# Exploring a minibinder's interface with a polyketide cyclase

The surface covered by this binder is a largely hydrophobic patch on a polyketide cyclase from Micrococcales. It consists of one face of a helix, the proline-containing loop leading into it, and a few side chains from neighboring strands. The binder is a 73-residue miniprotein that meets the patch with its first and third helices.

Target sequence: MPTVTRTLPLSPLRAWDLVADARNHARWIPLTRVDVVDGEVVAVTGPRARRGGGGLVDRMRIDRFDPPGDRPGETGVAVFVKVGRVLRGTARIEVGPVGQGVGRTRAGRAARQGVGAPGASARVAWSEDVHLAGPLPRRLTSTLAAPVLAGMMWLALWQADREARRDAPHHL

Starting binder sequence: DDDLEEPSERLYRELERFLERRGGPDADRLLRAVRRAERRARRAARRPDPLDRLAAFFRNYMDLFFPVAEYPQ

The two are predicted to dock like this:
């Protein structure tokens, strides 16, 4: 199961609003359109997908959508269950403060001290546990899918980070 | 995350074995795609720059992923 992490220069709530909204993924993932209807997310990837064309369909039901709460240290969690014809499994996005409970070294304490100040930061963790429906062995389809999803998640979070740095008016 | 280097040669061979056993025009078409991806991966593995090898690995997996996802059943 591939997991990609990235620290964004945003508070946890602002990072959540940016990355947990699947509609924003469409501008970060190449050749991809995203529609959200009645609590379902439908992503279509293909050469003509952004012009309304067909492609590989990833249909997901939103199973959990818990933003970072008011309680200190509480991690936001989004879970999407893949219910499409081809793509099956789950996607998970977690958003929380940097240095929460992990890395209790001197470096971890310094990162925690930066939370909520100018230059606020949040840690995003995105994982995809995916296999393909059909006759091919699930182990093989999961093995093939893992690097593809890891690369797509990495690129999406990299683009989200660039967008966050470009659109942060307090850093102008 | 640089874990795009998942084992590829074993994946190609296991896919080829399964598709050869299954047979039929759809299996034959996908088998040709798998064999093309394998040849590209072998050529890319000889590149001296590690970043070039990583980029080629990812592109080869992307190029194979969509035909595999479209394989009917």
């Amino acid at each position: 199961m591939p997991t990609v992490t990235r620290t964004l220069p945003l508070s946890p709530l602002r990072a959540w609003d940016l990355v947990a909204d699947a509609r924003n993924h469409a501008r970060w993932i190449p050749l991809t359109r995203v529609d959200v209807v009645d609590g379902e997310v439908v992503a279509v990837t293909g050469p003509r997908a952004r012009r309304g064309g067909g492609g590989l369909v990833d249909r997901m039901r939103i199973d959990r959508f818990d933003p970072p709460g008011d309680r200190p240290g509480e991690t936001g969690v989004a879970v999407f269950v893949k219910v499409g014809r081809v793509l099956r499994g789950t996607a998970r996005i977690e958003v929380g403060p940097v240095g929460q409970g992990v890395g209790r070294t001197r470096a971890g304490r310094a990162a925690r001290q930066g939370v909520g100040a100018p230059g606020a930061s949040a840690r995003v963790a995105w994982s995809e546990d995916v296999h393909l429906a059909g006759p091919l062995p699930r182990r093989l389809t999961s093995t093939l899918a893992a690097p593809v999803l890891a690369g797509m998640m990495w690129l999406a979070l990299w683009q989200a980070d660039r967008e966050a740095r470009r659109d942060a008016p307090h850093h102008l | 995350d640089d874990d795009l280097e998942e084992p590829s040669e074993r994946l190609y061979r296991e896919l080829e074995r399964f598709l050869e056993r299954r047979g039929g025009p759809d299996a034959d078409r996908l088998l040709r795609a798998v064999r093309r991806a394998e040849r590209r991966a072998r050529r890319a593995a000889r590149r001296p720059d590690p970043l070039d090898r990583l980029a080629a690995f990812f592109r080869n997996y992307m190029d194979l992923f969509f035909p595999v996802a479209e394989y009917p059943q």

All structures and binding effects described here come from computation, and none has been measured. Each design alters the best sequence so far, called the template, and is compared with it. The starting binder is the first template.

## Design 1: M62->L

M62, on the binder's third helix, rests against target V148. The predicted interaction with the target suffers in the M62->L variant.

Leucine still touches target V148, so the contacts alone do not explain the loss. Flexible, unbranched methionine may simply fit the space better. The template keeps M62.

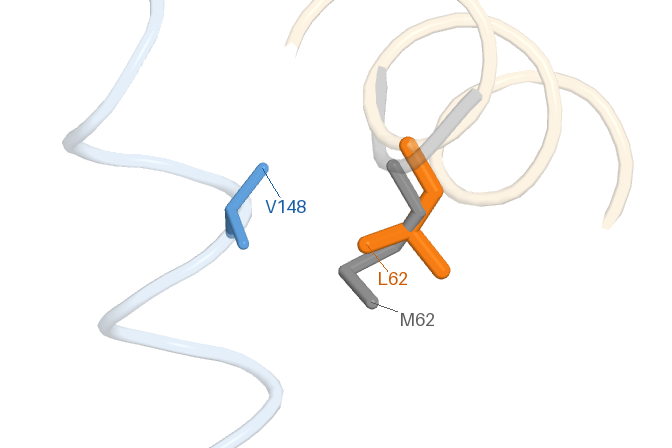
The M62->L change beside target V148, with the old side chain in gray, the new one in orange and the target in blue. Throughout, dashed lines are the polar contacts of just the one model drawn; some don't hold up in repeat predictions, and the text doesn't count them.

## Design 2: L4->F and M62->F

Binder L4, early in the first helix, has no lasting contact with the target, while M62 touches target V148. With phenylalanine at both positions, the binder's predicted hold is weaker.

F4 finds no steady partner, and F62 still meets target V148. That valine gains a contact with binder Y61 and loses one with binder F65. A rigid ring at 62 may disturb its neighbors, although the two changes cannot be judged separately. The pair is dropped.

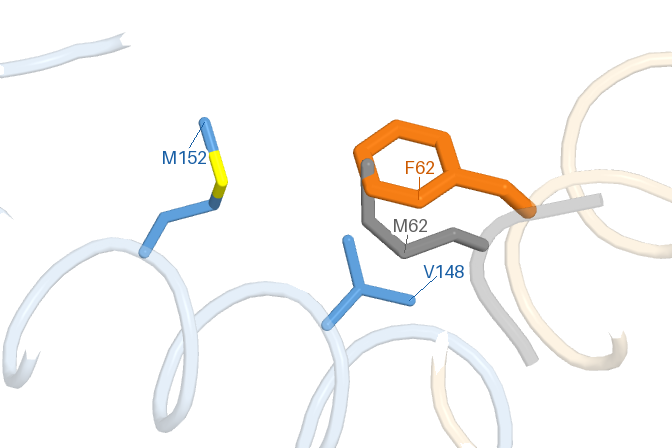
The M62->F change with target V148 and M152.

## Design 3: E6->D and E14->Y

Both changes lie in the binder's first helix. E6 has no regular target partner, whereas E14 forms a salt bridge with target R139 and leans on target L140. This pair goes down as a large predicted regression from the template.

The variant cannot be placed reliably on the target. Losing the negative charge opposite target R139 is a plausible cause, but E6->D may contribute, since aspartate favors helices less than glutamate does. Neither is kept.

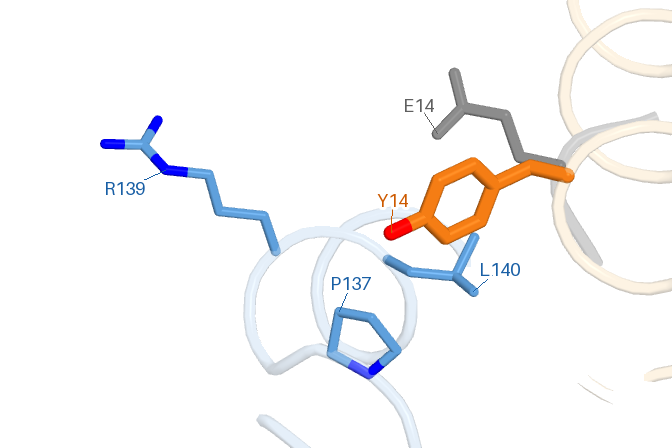
The E14->Y change with target P137, R139 and L140.

## Design 4: Y61->L

Y61, on the binder's third helix, lies against L144 and P147 of the target helix. I'd call Y61->L a loser for predicted binding, by a wide margin.

No dependable binding arrangement emerges. Hydrophobicity alone seems insufficient here, perhaps because leucine lacks tyrosine's reach and polar tip. The template stands.

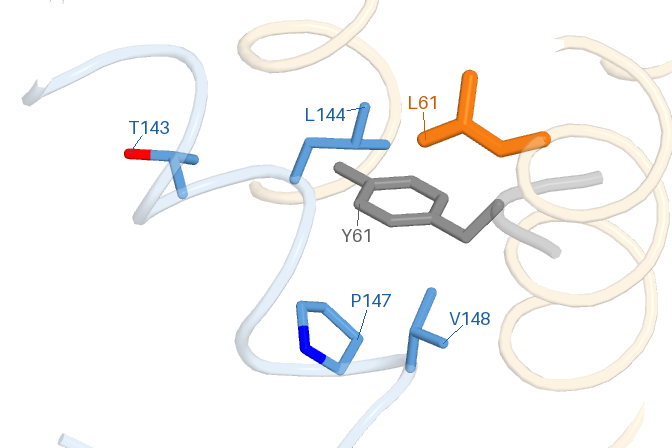
The Y61->L change overlaid on the template's pose, with target T143, L144, P147 and V148.

## Design 5: Y61->A and V68->L

This design trims binder Y61, which touches target L144 and P147, and enlarges V68, which sits two turns along and touches target L132 and L144. The double mutant is expected to bind less avidly than the template.

A61 retains target P147 but loses L144, while L68 keeps target L144 and trades L132 for L136. Removing the ring probably leaves a gap, though either change could be responsible. The contacts do not show why the loss is milder than with Y61->L. Both changes are discarded.

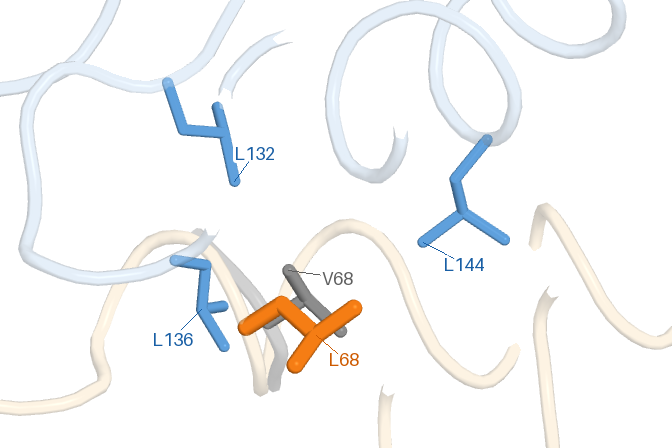
The V68->L change with target L132, L136 and L144.

## Design 6: L11->N and F58->Y

L11, on the binder's first helix, nestles among target L140, T143 and L144. F58, on its third, only grazes target P147, V148 and G151. Against the template, this variant loses heavily on predicted affinity.

Its position on the target is uncertain. Asparagine likely suits the greasy site poorly, because burying an amide without hydrogen-bond partners is costly. The added hydroxyl at 58 could carry a similar cost. Neither goes forward.

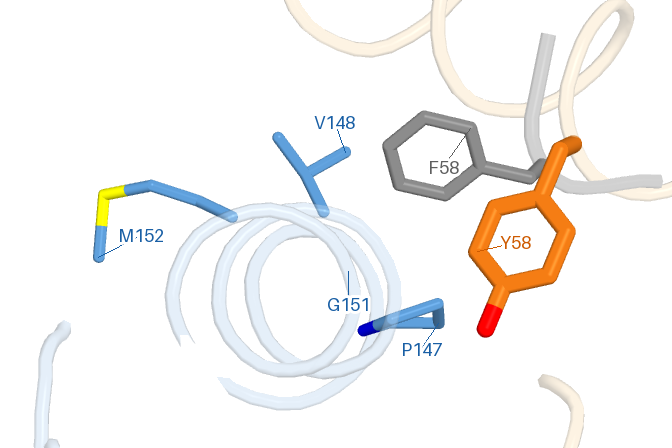
The F58->Y change with target P147, V148, G151 and M152.

## Design 7: E14->D and Y71->R

Binder E14 pairs with target R139 and touches L140, while binder Y71, late in the third helix, covers P135 and L136 of the target loop. The modelled interaction suffers badly when they become aspartate and arginine.

There is no trustworthy complex to inspect. Aspartate keeps the charge but may be too short for the salt bridge, and arginine replaces an aromatic ring with a charge beside nonpolar residues. Either could explain the result, and the template stays.

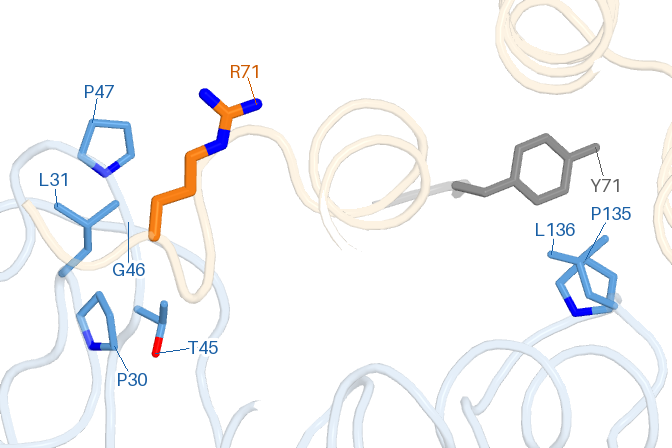
The Y71->R change overlaid on the template's pose, with target residues including P135 and L136.

## Design 8: R22->M and A69->R

R22, on the binder's first helix, touches target P135. A69, on its third, lightly brushes target L56, V86 and L132. In this variant, the binder's computed hold is far weaker.

The prediction does not settle on a placement. Arginine may be too bulky and too charged for the hydrophobic space around position 69, although losing R22 could also matter. Both original residues remain.

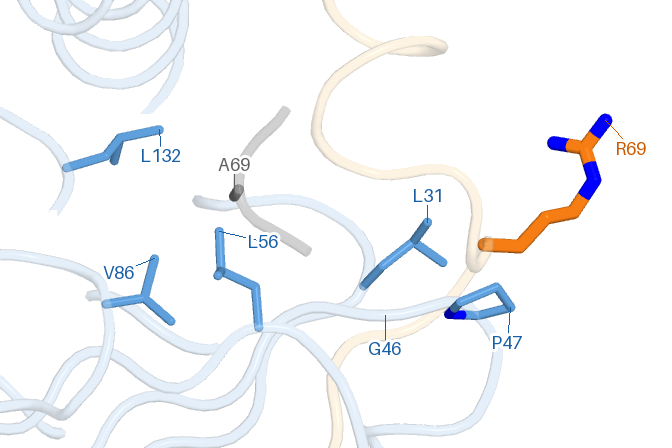
The A69->R change overlaid on the template's pose, with target residues including L56, V86 and L132.

## Design 9: P7->L and E14->V

P7, in the binder's first helix, makes no consistent target contact, while E14 meets target R139 and L140. The prediction for this pair is a steep regression from the template.

No reliable fit is found. Valine cannot form a salt bridge and is a poor helix former. Three different replacements of E14 now accompany large losses, which suggests that glutamate matters, though each comes with a second change. The template is retained.

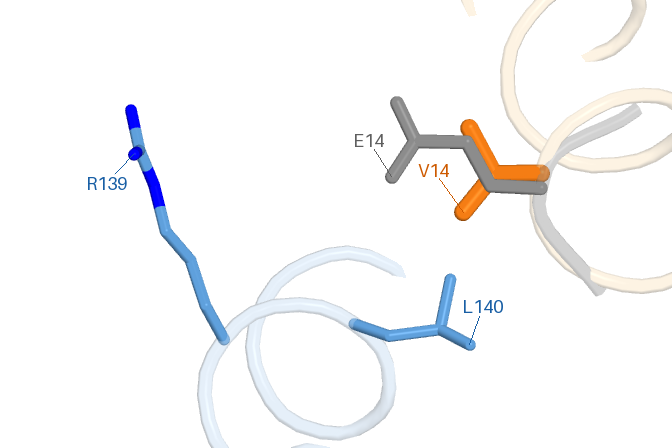
The E14->V change with target R139 and L140.

## Design 10: L15->K

Binder L15 sits one turn beyond L11 and presses on target L140. I'd rate L15->K a heavy loser for predicted binding.

The variant has no convincing docked position. Lysine probably brings a charge into the hydrophobic cluster around target L140, where it would shed water with little compensation. L15 stays.

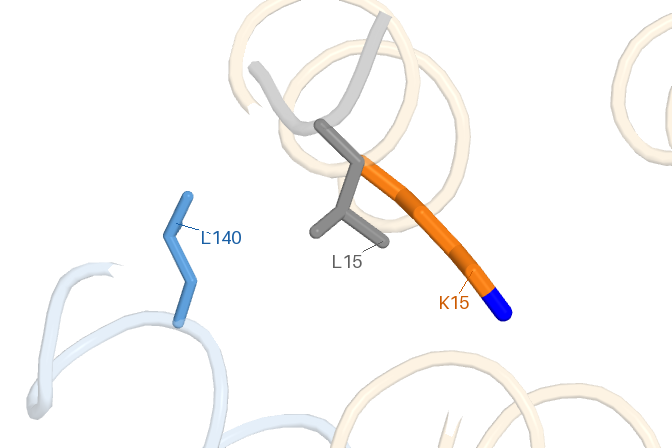
The L15->K change overlaid on the template's pose, with target L140.

## Design 11: L4->F and Y61->R

Binder L4 has no steady partner on the target, and binder Y61 lies against target L144 and P147. According to the prediction, this mutant should bind more avidly than the template.

R61 keeps the contact with target P147, gives up L144, and forms a hydrogen bond to the backbone of target T143. Arginine's long stem can lie along a proline ring while its tip donates to a backbone carbonyl. F4 still makes no lasting contact, so R61 is the likelier source of the gain, but no design tests it alone. Both changes enter the template.

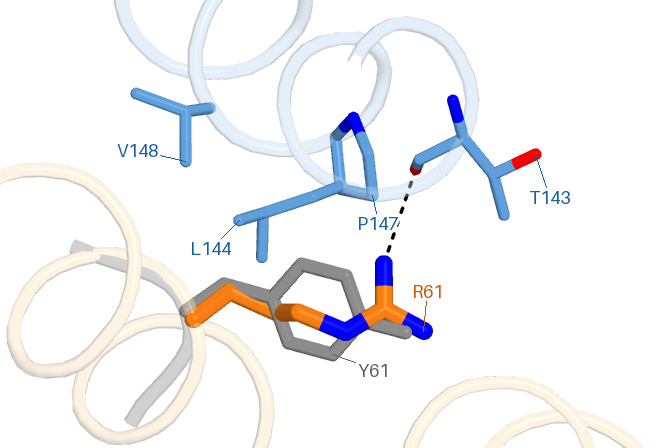
The Y61->R change with target T143, L144, P147 and V148.

## Design 12: L11->Y and L15->E

These two binder leucines share target L140, and L11 also reaches target T143 and L144. Against the updated template, the variant loses by a wide margin on computed affinity.

Its contacts cannot be read with confidence. Tyrosine may crowd position 11, and glutamate puts a charge at 15, as lysine does in design 10. The blame cannot be divided, and both leucines stay.

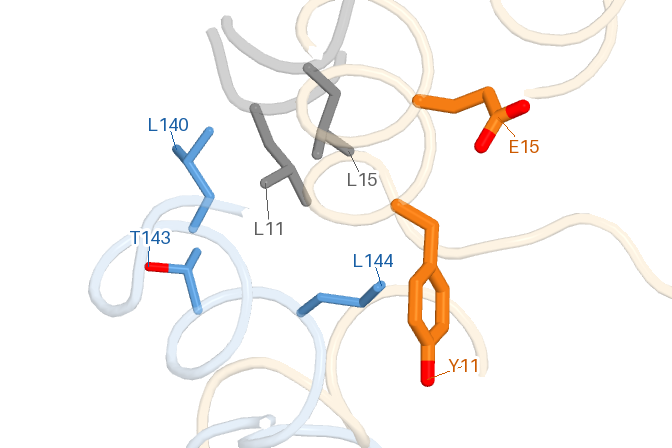
The L11->Y and L15->E changes overlaid on the template's pose, with target L140, T143 and L144.

## Design 13: Q73->N

In the current template, the binder's last residue, Q73, hydrogen-bonds to the backbone of target A133 and G134 and rests against G134. The predicted interaction is essentially unaffected by Q73->N.

The shorter amide keeps the bond to target G134 only. Elsewhere, binder V68 gains contacts with target L132 and L136, while binder F58 loses target G151. These shifts may cancel out, or the chain end may contribute little. The template keeps Q73.

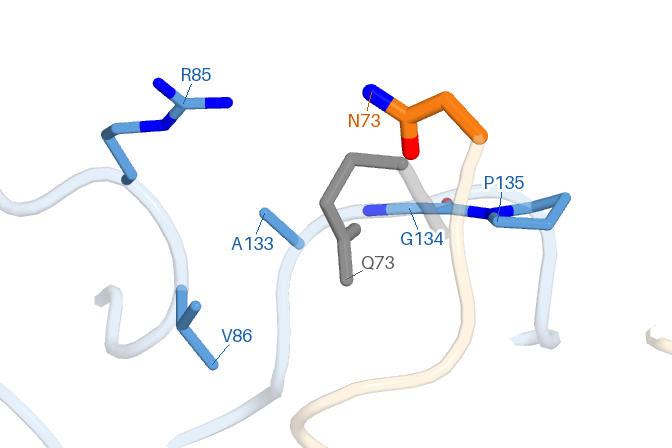
The Q73->N change with target residues including A133, G134 and P135.

## Design 14: P72->Q

P72 ends the binder's third helix and makes only glancing contact with target P135. In the P72->Q variant, the binder's predicted hold is stronger.

Q72 hydrogen-bonds to the backbone of target L132 and L136 and lies against A133, G134 and L136. Binder A69 now meets target L56, and binder Q73 shifts its packing from target G134 to V86. The likely reason is that loops leave backbone groups exposed, and glutamine's amide can both donate and accept hydrogen bonds, which proline's side chain cannot. Q72 joins the template.

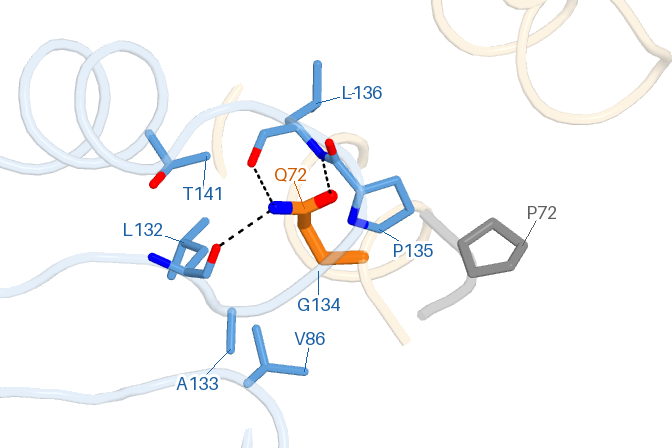
The P72->Q change, with the earlier binder overlaid on the new pose beside target residues including L132, A133, G134 and L136.

## Design 15: L11->K

Binder L11, which contacts target L140, T143 and L144, now changes on its own. L11->K registers as a large predicted regression from the template.

K11 touches only target T143, and binder L15 also loses its contact with target L140. A charge here appears to loosen the surrounding hydrophobic cluster, consistent with the losses in designs carrying asparagine or tyrosine at 11. Leucine is retained.

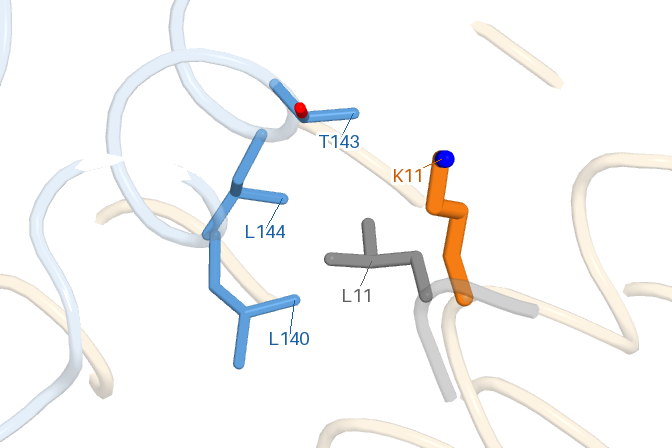
The L11->K change with target L140, T143 and L144.

## Design 16: R47->L

R47 sits in a binder loop and has no persistent target contact. I'd call R47->L neutral for predicted binding.

Leucine finds no partner either, presumably because the position lies away from the interface. The template keeps R47.

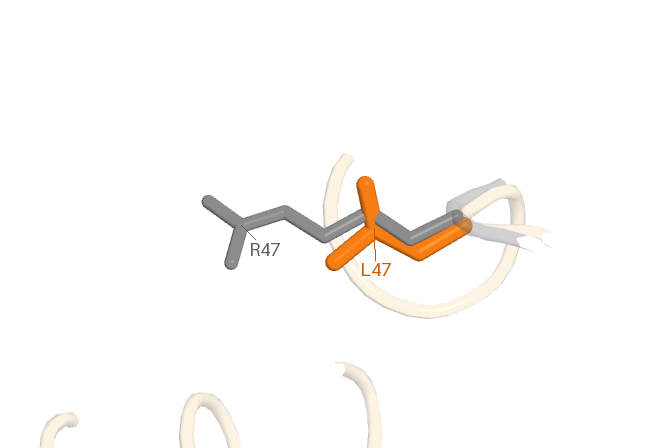
The R47->L change, with no target residue near enough to be drawn.

## The best design: L4->F, Y61->R and P72->Q

Design 14 is the best overall. Its predicted binding is far better than that of the starting binder, and its interface is modelled with confidence.

Final binder sequence: DDDFEEPSERLYRELERFLERRGGPDADRLLRAVRRAERRARRAARRPDPLDRLAAFFRNRMDLFFPVAEYQQ

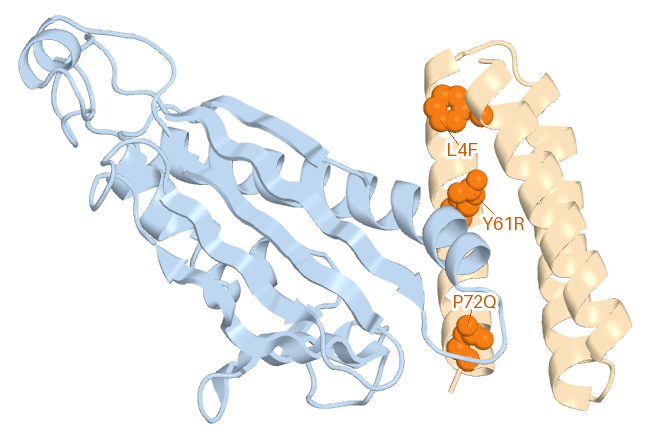
The final complex, with the target in pale blue, the binder in pale orange and the changed side chains as orange spheres.

## What this target wants from a binder

The predictions favor a hydrophobic center. Binder L11 and L15 cover the area around target L140, and methionine at 62 appears to suit target V148 better than leucine or phenylalanine. Binder F18 and Y71 cover the target loop at P135 and L136, while binder F65 spans target L56, L132, A145 and V148. Support for these rings is mainly structural, since none is changed alone.

Around that center, the predictions favor long polar side chains with specific partners. The clearest case is glutamine at binder position 72, bonding to the target loop's backbone. Paired changes also support arginine at 61, reaching the backbone of target T143, and glutamate at 14, opposite target R139.

The predictions argue against charged or polar residues at binder positions 11 and 15, shorter nonpolar ones at 61 and, less certainly, arginine at 69 or 71. They favor keeping the hydrophobic packing intact while adding hydrogen bonds to exposed target backbone.